# Minibinder variants against CMP/dCMP deaminase zinc-binding

Target, CMP/dCMP deaminase zinc-binding: MRPSWDEYFMMVVDVVKTRSTCLRRQVGAVIVKDKHIISTGYNGAPTGLKHCEEVGCMRENLNIPSGERHELCRGTHAEQNAIIQAALNGVSTKDATIYVSASPCSMCAKMIINAGIKRVVYEGDYPDKLSFEYFKEATIEVVKIDR

Starting binder: GLENYDEEFFQDKEDKAMDIVLGIIEQEYGFLLPPQGPTREDRRRGRRAKVRSLSPALQREARALYRSFLRMLMDWLRAVN

Predicted structure:
């Protein structure tokens, strides 16, 4: 069975997330326009900083539940890295689709909206009702892929 | 399972694997890579130029990543069929 374009790009996300250095959850993101990959991202420490594999995870050490207190994580989110990569390459994300292996948190949702992205495809059970309220208010199409 | 894919789909997988590799190299090493032109041939030419702009050590890493990611993508496609 030939995968749909959404299924295909989520497979690409699965490949990208293998580079994540996060001890708690590996996340990948891919931004697509006109069926072309314009950028990728995975969660991990910013370039030049030590990864959590070396210094430990503050959220884990403080027993913080998954999806909470992201500001304590030294890692940049996959969605953030994908948007920043497009900016570094001088490529507009306007009207693009972002594919993510976790539901975006509210901070990433605001960035996705201001990046002009119009469609979010995600998988997983990352609870953040505020993100979905923001997407709805901004008329962003949100699609969950069940795998 | 791959019997339902057309020739353009298979050719596109090599392009996608290289896009992933270049994105990962950029995130890991902080490059600003040159922009690509709009056509498929322009994009392929741009990807080759980006690889050529890397140090020899990064070129070897990019080729290793390309082979690994292409294999992973093909294995996944076989598993879902």
């Amino acid at each position: 069975m030939r995968p749909s374009w959404d299924e295909y790009f989520m497979m690409v996300v699965d490949v990208v997330k293998t580079r994540s250095t996060c001890l708690r959850r590996q996340v990948g993101a891919v931004i697509v326009k006109d069926k072309h990959i314009i950028s990728t991202g995975y969660n991990g420490a910013p370039t030049g900083l030590k990864h959590c594999e070396e210094v430990g995870c503050m959220r884990e050490n403080l027993n913080i539940p998954s999806g909470e207190r992201h500001e304590l994580c030294r890692g940049t989110h996959a969605e953030q890295n994908a948007i920043i990569q497009a900016a570094l390459n001088g490529v507009s994300t306007k009207d693009a689709t972002i594919y993510v292996s976790a539901s975006p948190c509210s901070m990433c949702a605001k960035m996705i909206i201001n990046a002009g992205i119009k469609r979010v495809v995600y998988e997983g059970d990352y609870p953040d009702k505020l993100s979905f309220e923001y997407f709805k208010e901004a008329t962003i199409e949100v699609v969950k892929i069940d795998r | 399972g791959l019997e339902n894919y057309d020739e353009e789909f298979f050719q596109d997988k090599e392009d996608k694997a290289m896009d992933i590799v270049l994105g990962i190299i950029e995130q890991e090493y902080g490059f600003l890579l040159p922009p690509q032109g709009p056509t498929r041939e322009d994009r392929r030419r741009g990807r080759r130029a980006k690889v050529r702009s890397l140090s020899p050590a990064l070129q070897r890493e990019a080729r290793a990543l390309y082979r690994s990611f292409l294999r992973m993508l093909m294995d996944w496609l076989r598993a879902v069929n």

All structures and binding effects here are computed predictions, not laboratory measurements.

## Helix 1 and the N-terminal loop

The first swap, D19S, replaces binder Asp19, which rests against target Ile37. Predicted affinity is far lower than for the starting design. The variant has no reliably modelled position on the target, so contacts cannot explain the drop. Asp19 stays.

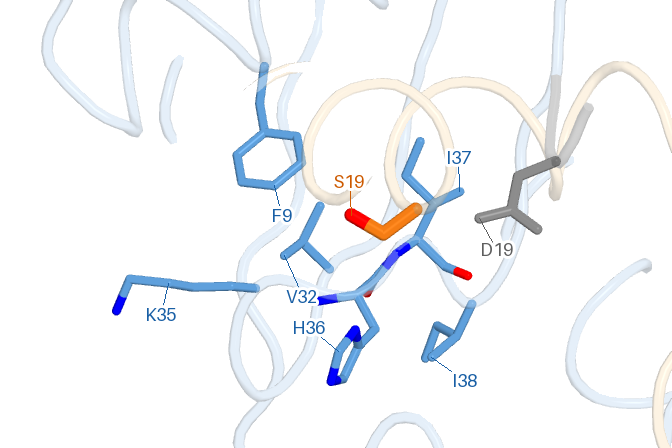
D19S laid onto the earlier pose near target Ile37, with the old side chain gray, the new one orange and target residues blue. These views use one predicted model apiece and draw its polar contacts as dashes; the text goes by what most predictions agree on, which may be fewer bonds.

Y5H+E61R changes binder Tyr5, which lies against target Arg2 and Pro3, and binder Glu61, which grazes target Arg19 from helix 3. The pair gives far lower predicted affinity and is dropped. Its placement is uncertain, and the two effects cannot be separated.

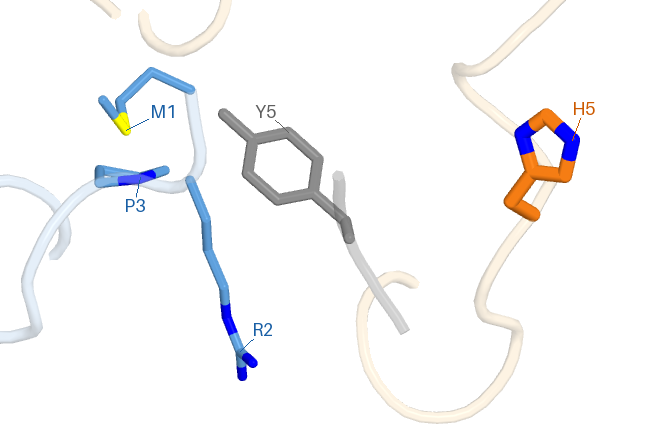
Y5H overlaid on the earlier pose beside target Met1, Arg2 and Pro3.

Y5L changes only that tyrosine next to target Arg2 and Pro3. Predicted affinity is lower than at the start, again without a dependable bound arrangement. Leucine may be a poor substitute for the flat, hydroxyl-bearing ring, and Tyr5 is retained.

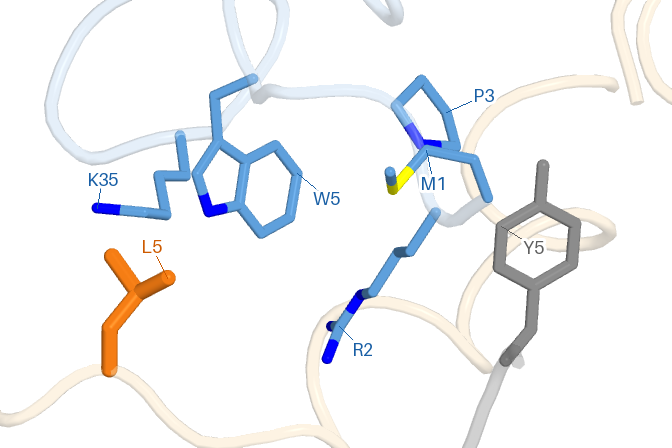
Y5L overlaid on the earlier pose near target Arg2, Pro3 and Trp5.

## Around target Tyr8 and Leu88

K16H replaces a helix 1 lysine that touches target Tyr8, Phe9 and Ile37 and hydrogen-bonds to the backbone of target Lys35. Predicted affinity is far higher, making this the best design so far. His16 keeps those contacts and adds a hydrogen bond to target Tyr8, suggesting that a compact polar ring suits this aromatic patch. Elsewhere, binder Lys50 bonds to target Asn89 and binder Val80 meets target Pro3, while binder Asn81 releases target Met1.

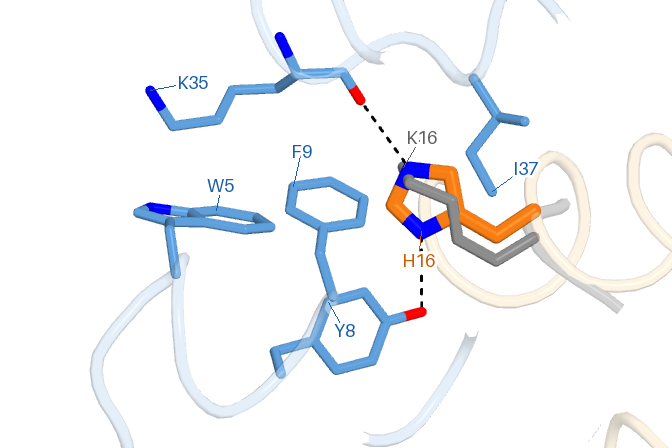
K16H among target Tyr8, Phe9, Lys35 and Ile37.

Building on His16, K13F+L73M changes binder Lys13, which touches target Tyr8, and binder Leu73, which reaches target Tyr8 and Met11 from helix 3. The design has far higher predicted affinity, and both swaps carry forward. Phe13 sits on target Tyr8 and Met73 on target Met11. New contacts include binder Phe9 with target Trp5 and a salt bridge from binder Glu61 to target Arg19. A nonpolar neighbor for Tyr8 plausibly helps, though neither swap is tested alone.

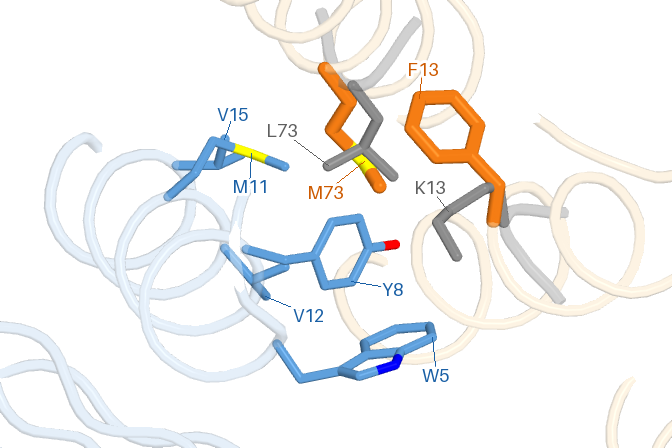
K13F+L73M with target Trp5, Tyr8 and Met11.

F13E+F31Y alters binder Phe13, on target Tyr8, and the binder's loop residue Phe31, on target Leu88 and Asn89. Against the best design so far, predicted affinity is far lower, and the pair is set aside. Both new residues keep the same partners, so the cost may be chemical, such as partly burying a carboxylate against a ring.

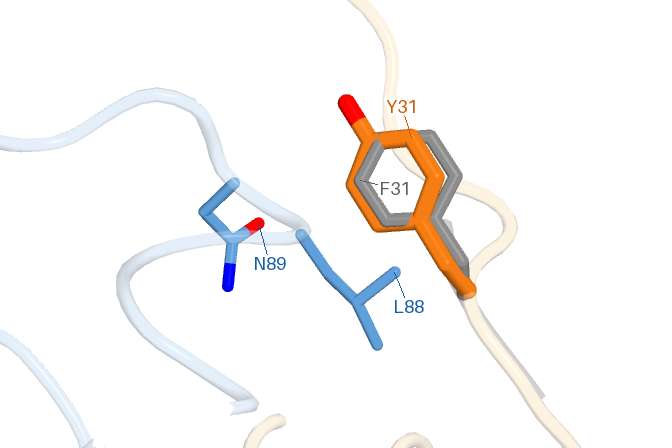
F31Y beside target Leu88 and Asn89.

F13L+F31Y replaces the same two phenylalanines, now putting leucine by target Tyr8. Predicted affinity is about unchanged, and neither swap is kept. Leu13 still touches Tyr8, while binder Tyr31 has no lasting target contact. This design differs from the previous one only at position 13, which points to glutamate as the source of that loss.

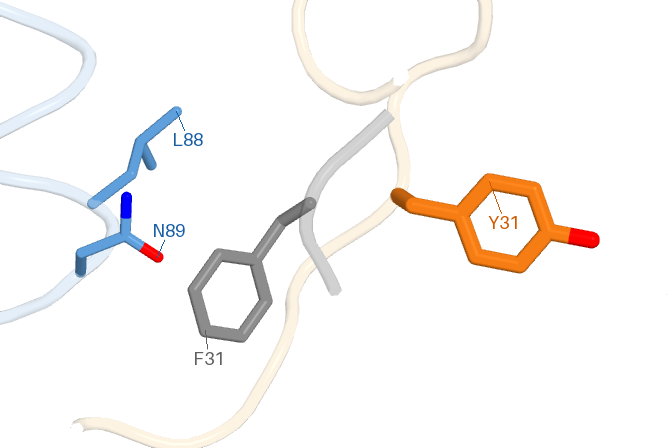
F31Y in the Leu13 design, with target Leu88 and Asn89.

F13M+I25L changes the ring on target Tyr8 along with binder Ile25, which has no regular partner on the target. There is little change in predicted affinity, so the best design so far stands. Met13 contacts Tyr8, and Leu25 remains unengaged. Position 13 seems to need hydrophobic character more than an aromatic ring.

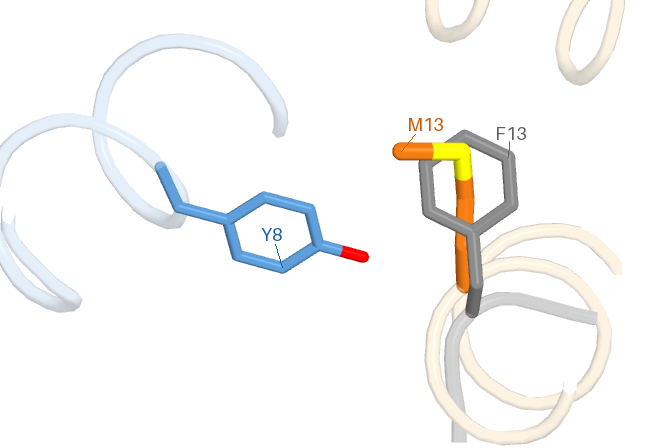
F13M against target Tyr8.

## The contact faces of helices 1 and 3

D19Y+F69N replaces binder Asp19, on target Ile37, and binder Phe69, on target Val15 and Arg19. Predicted affinity comes out lower, and both swaps are discarded. Tyr19 spans target Ile37 and Ile38, while Asn69 keeps only target Val15. A polar amide may suit that valine poorly, but the bulky tyrosine could also be responsible.

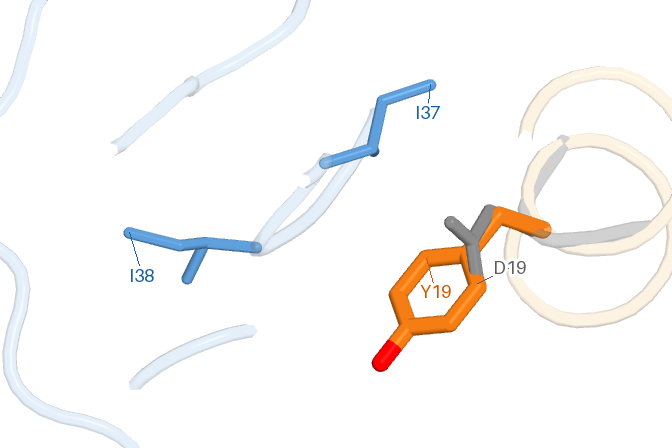
D19Y beside target Ile37 and Ile38.

F9I removes the helix 1 ring lying against target Trp5 and Tyr8. The result is lower predicted affinity, so binder Phe9 stays. Ile9 makes no persistent contact, probably because its shorter, branched side chain cannot cover those aromatics. Binder Phe13 picks up target Trp5, apparently without making up the difference.

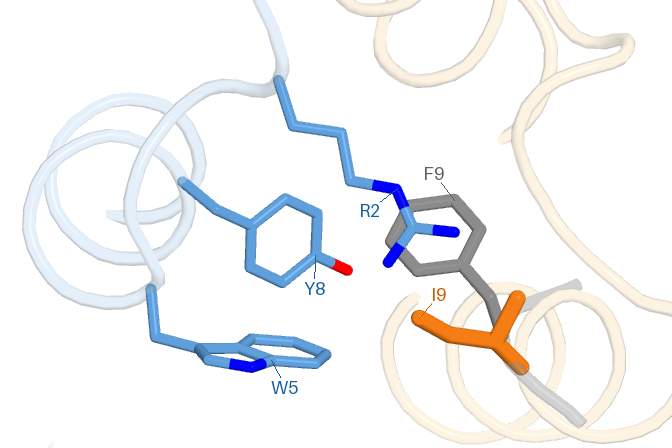
F9I near target Arg2, Trp5 and Tyr8.

Y5R+Q27R changes binder Tyr5, on target Arg2, and binder Gln27, which nestles against target Tyr42 and Asn81 and hydrogen-bonds to the Tyr42 backbone. Predicted affinity is far lower, and the pair is dropped. Arg27 adds bonds to the backbone of target Gly44 and Ala45 but leaves Asn81. Arg5 loses steady contact, perhaps repelled by target Arg2. Either swap could carry the penalty, and the extra hydrogen bonds do not offset it.

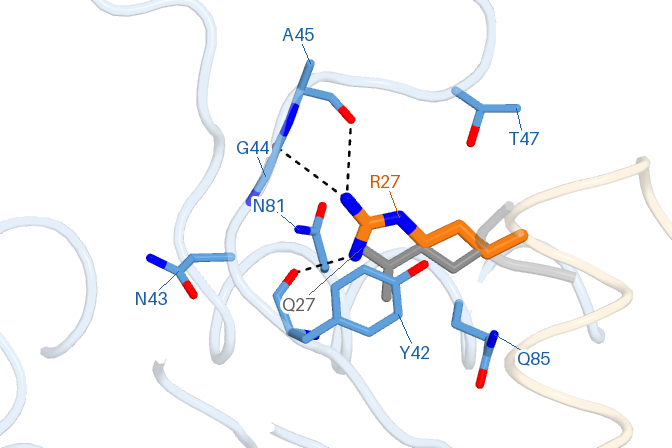
Q27R with target Tyr42, Gly44, Ala45 and Asn81.

E28D+F69V shortens binder Glu28, which forms a salt bridge with target Arg19 and both touches and hydrogen-bonds to target Tyr42. It also shrinks binder Phe69, on target Val15 and Arg19. Predicted affinity holds roughly level, and neither swap is adopted. Asp28 preserves the polar interactions, and Val69 still meets target Val15. A small nonpolar residue therefore appears adequate at 69, at least in this pairing.

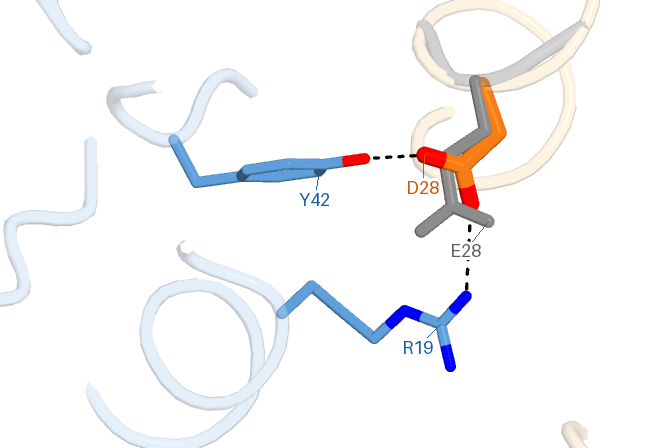
E28D with target Arg19 and Tyr42.

H16N+R71D replaces the histidine set among target Tyr8, Phe9, Lys35 and Ile37, along with binder Arg71, which has no stable target contact. This design is lower in predicted affinity and is not kept. Asn16 still bonds to target Tyr8 and touches Ile37, but loses the aromatic packing and the bond to target Lys35. The Tyr8 bond alone may be insufficient, although the charge reversal at 71 could contribute.

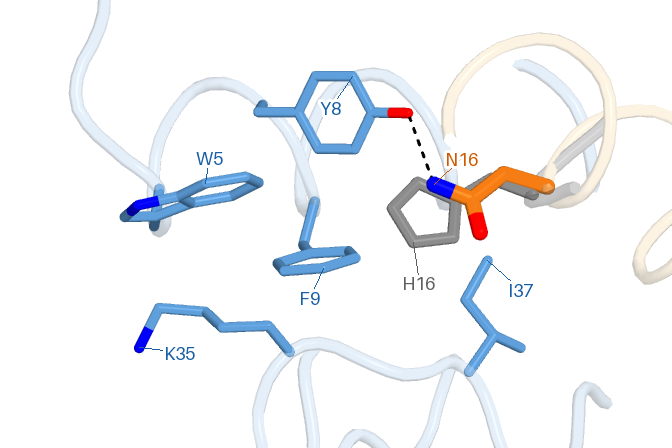
H16N among target Tyr8, Phe9, Lys35 and Ile37.

I20V+E28D trims binder Ile20, on target Val12 and Val16, and the glutamate linking target Arg19 and Tyr42. Predicted affinity is much the same, leaving the best design so far in place. Val20 retains only target Val16, and Asp28 again keeps the salt bridge and hydrogen bond. Binder Phe69 now reaches target Val12, which may compensate for the smaller side chain.

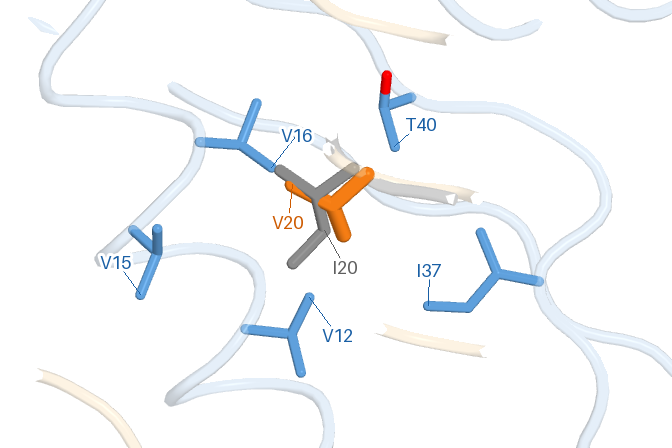
I20V near target Val12, Val15 and Val16.

R43H+W76E changes binder Arg43 in helix 2, which touches and hydrogen-bonds to target His36, and binder Trp76 in helix 3, which covers target Pro3, Glu7, Tyr8 and Met11. Far lower predicted affinity rules the pair out. His43 touches target His36 without the bond, and Glu76 keeps only target Met11. Trading a broad ring for an acid near target Glu7 is a likely cost, though it is not isolated.

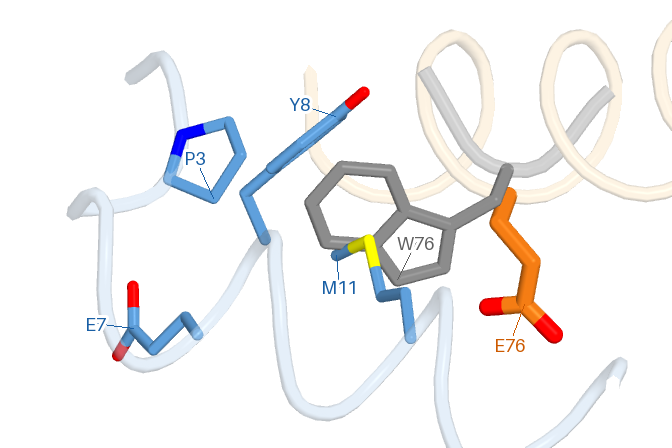
W76E with target Pro3, Glu7, Tyr8 and Met11.

## Around target Tyr42, Gln85 and Asn89

I24S+E26A shrinks two helix 1 residues: Ile24, against target Arg19 and Tyr42, and Glu26, hydrogen-bonded to target Asn89. Predicted affinity is higher, and both swaps are kept. The new side chains only brush the target, but the adjoining binder loop engages differently. Its Leu32 takes over target Leu88 from Phe31, and its Leu33 meets target Gln85 and bonds through its backbone to target Asn89. Smaller side chains may let this loop settle, though neither swap can be credited alone.

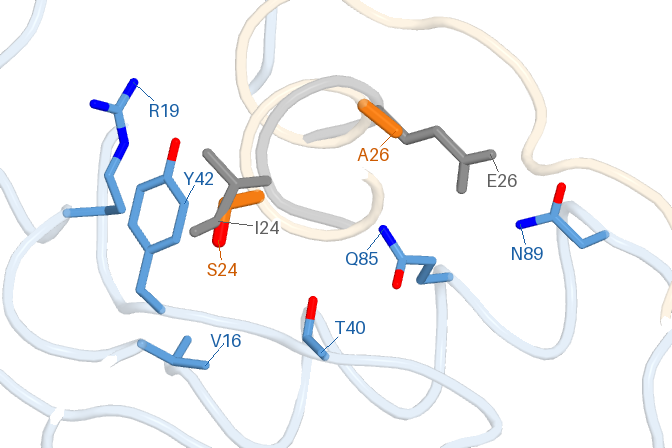
I24S+E26A with target Arg19, Tyr42, Gln85 and Asn89.

## The whole interface

The best design overall carries K13F+K16H+I24S+E26A+L73M. Its predicted affinity is far higher than the start's, and its interface is modelled with confidence.

Final binder: GLENYDEEFFQDFEDHAMDIVLGSIAQEYGFLLPPQGPTREDRRRGRRAKVRSLSPALQREARALYRSFLRMMMDWLRAVN

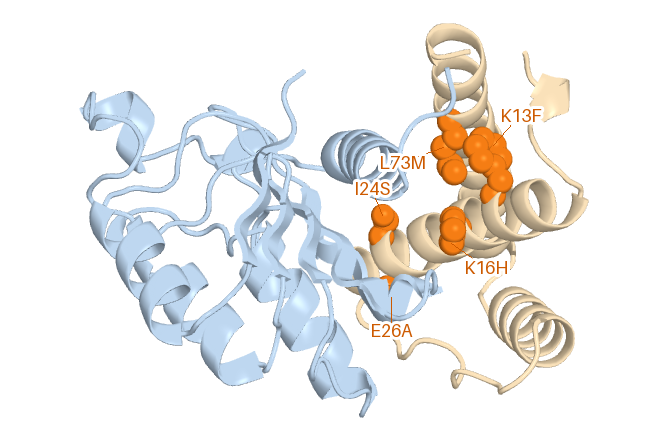
The final complex, with the target pale blue, the binder pale orange and side chains that differ from the start as orange spheres.

The predictions favor a binder that surrounds target Tyr8 and its neighbors with rings and nonpolar side chains: Phe9, a hydrophobic residue at 13, His16 for both packing and hydrogen bonding, and probably Trp76, with Met73 nearby. They also favor keeping binder Tyr5 and Asp19. Binder positions 20 and 69 cover the target's Val12, Val15 and Val16 patch, and each tolerates valine in the pairing tried.

Toward target Tyr42, the favored binder has Gln27 and an acid at 28, with small residues at 24 and 26 and loop leucines against target Gln85, Leu88 and Asn89. The predictions argue against glutamate at binder position 13, serine at 19, and replacing the rings at 5 or 9 with branched aliphatic side chains. Less certainly, since the swaps come in pairs, they disfavor asparagine at 16 or 69, arginine at 27 and glutamate at 76.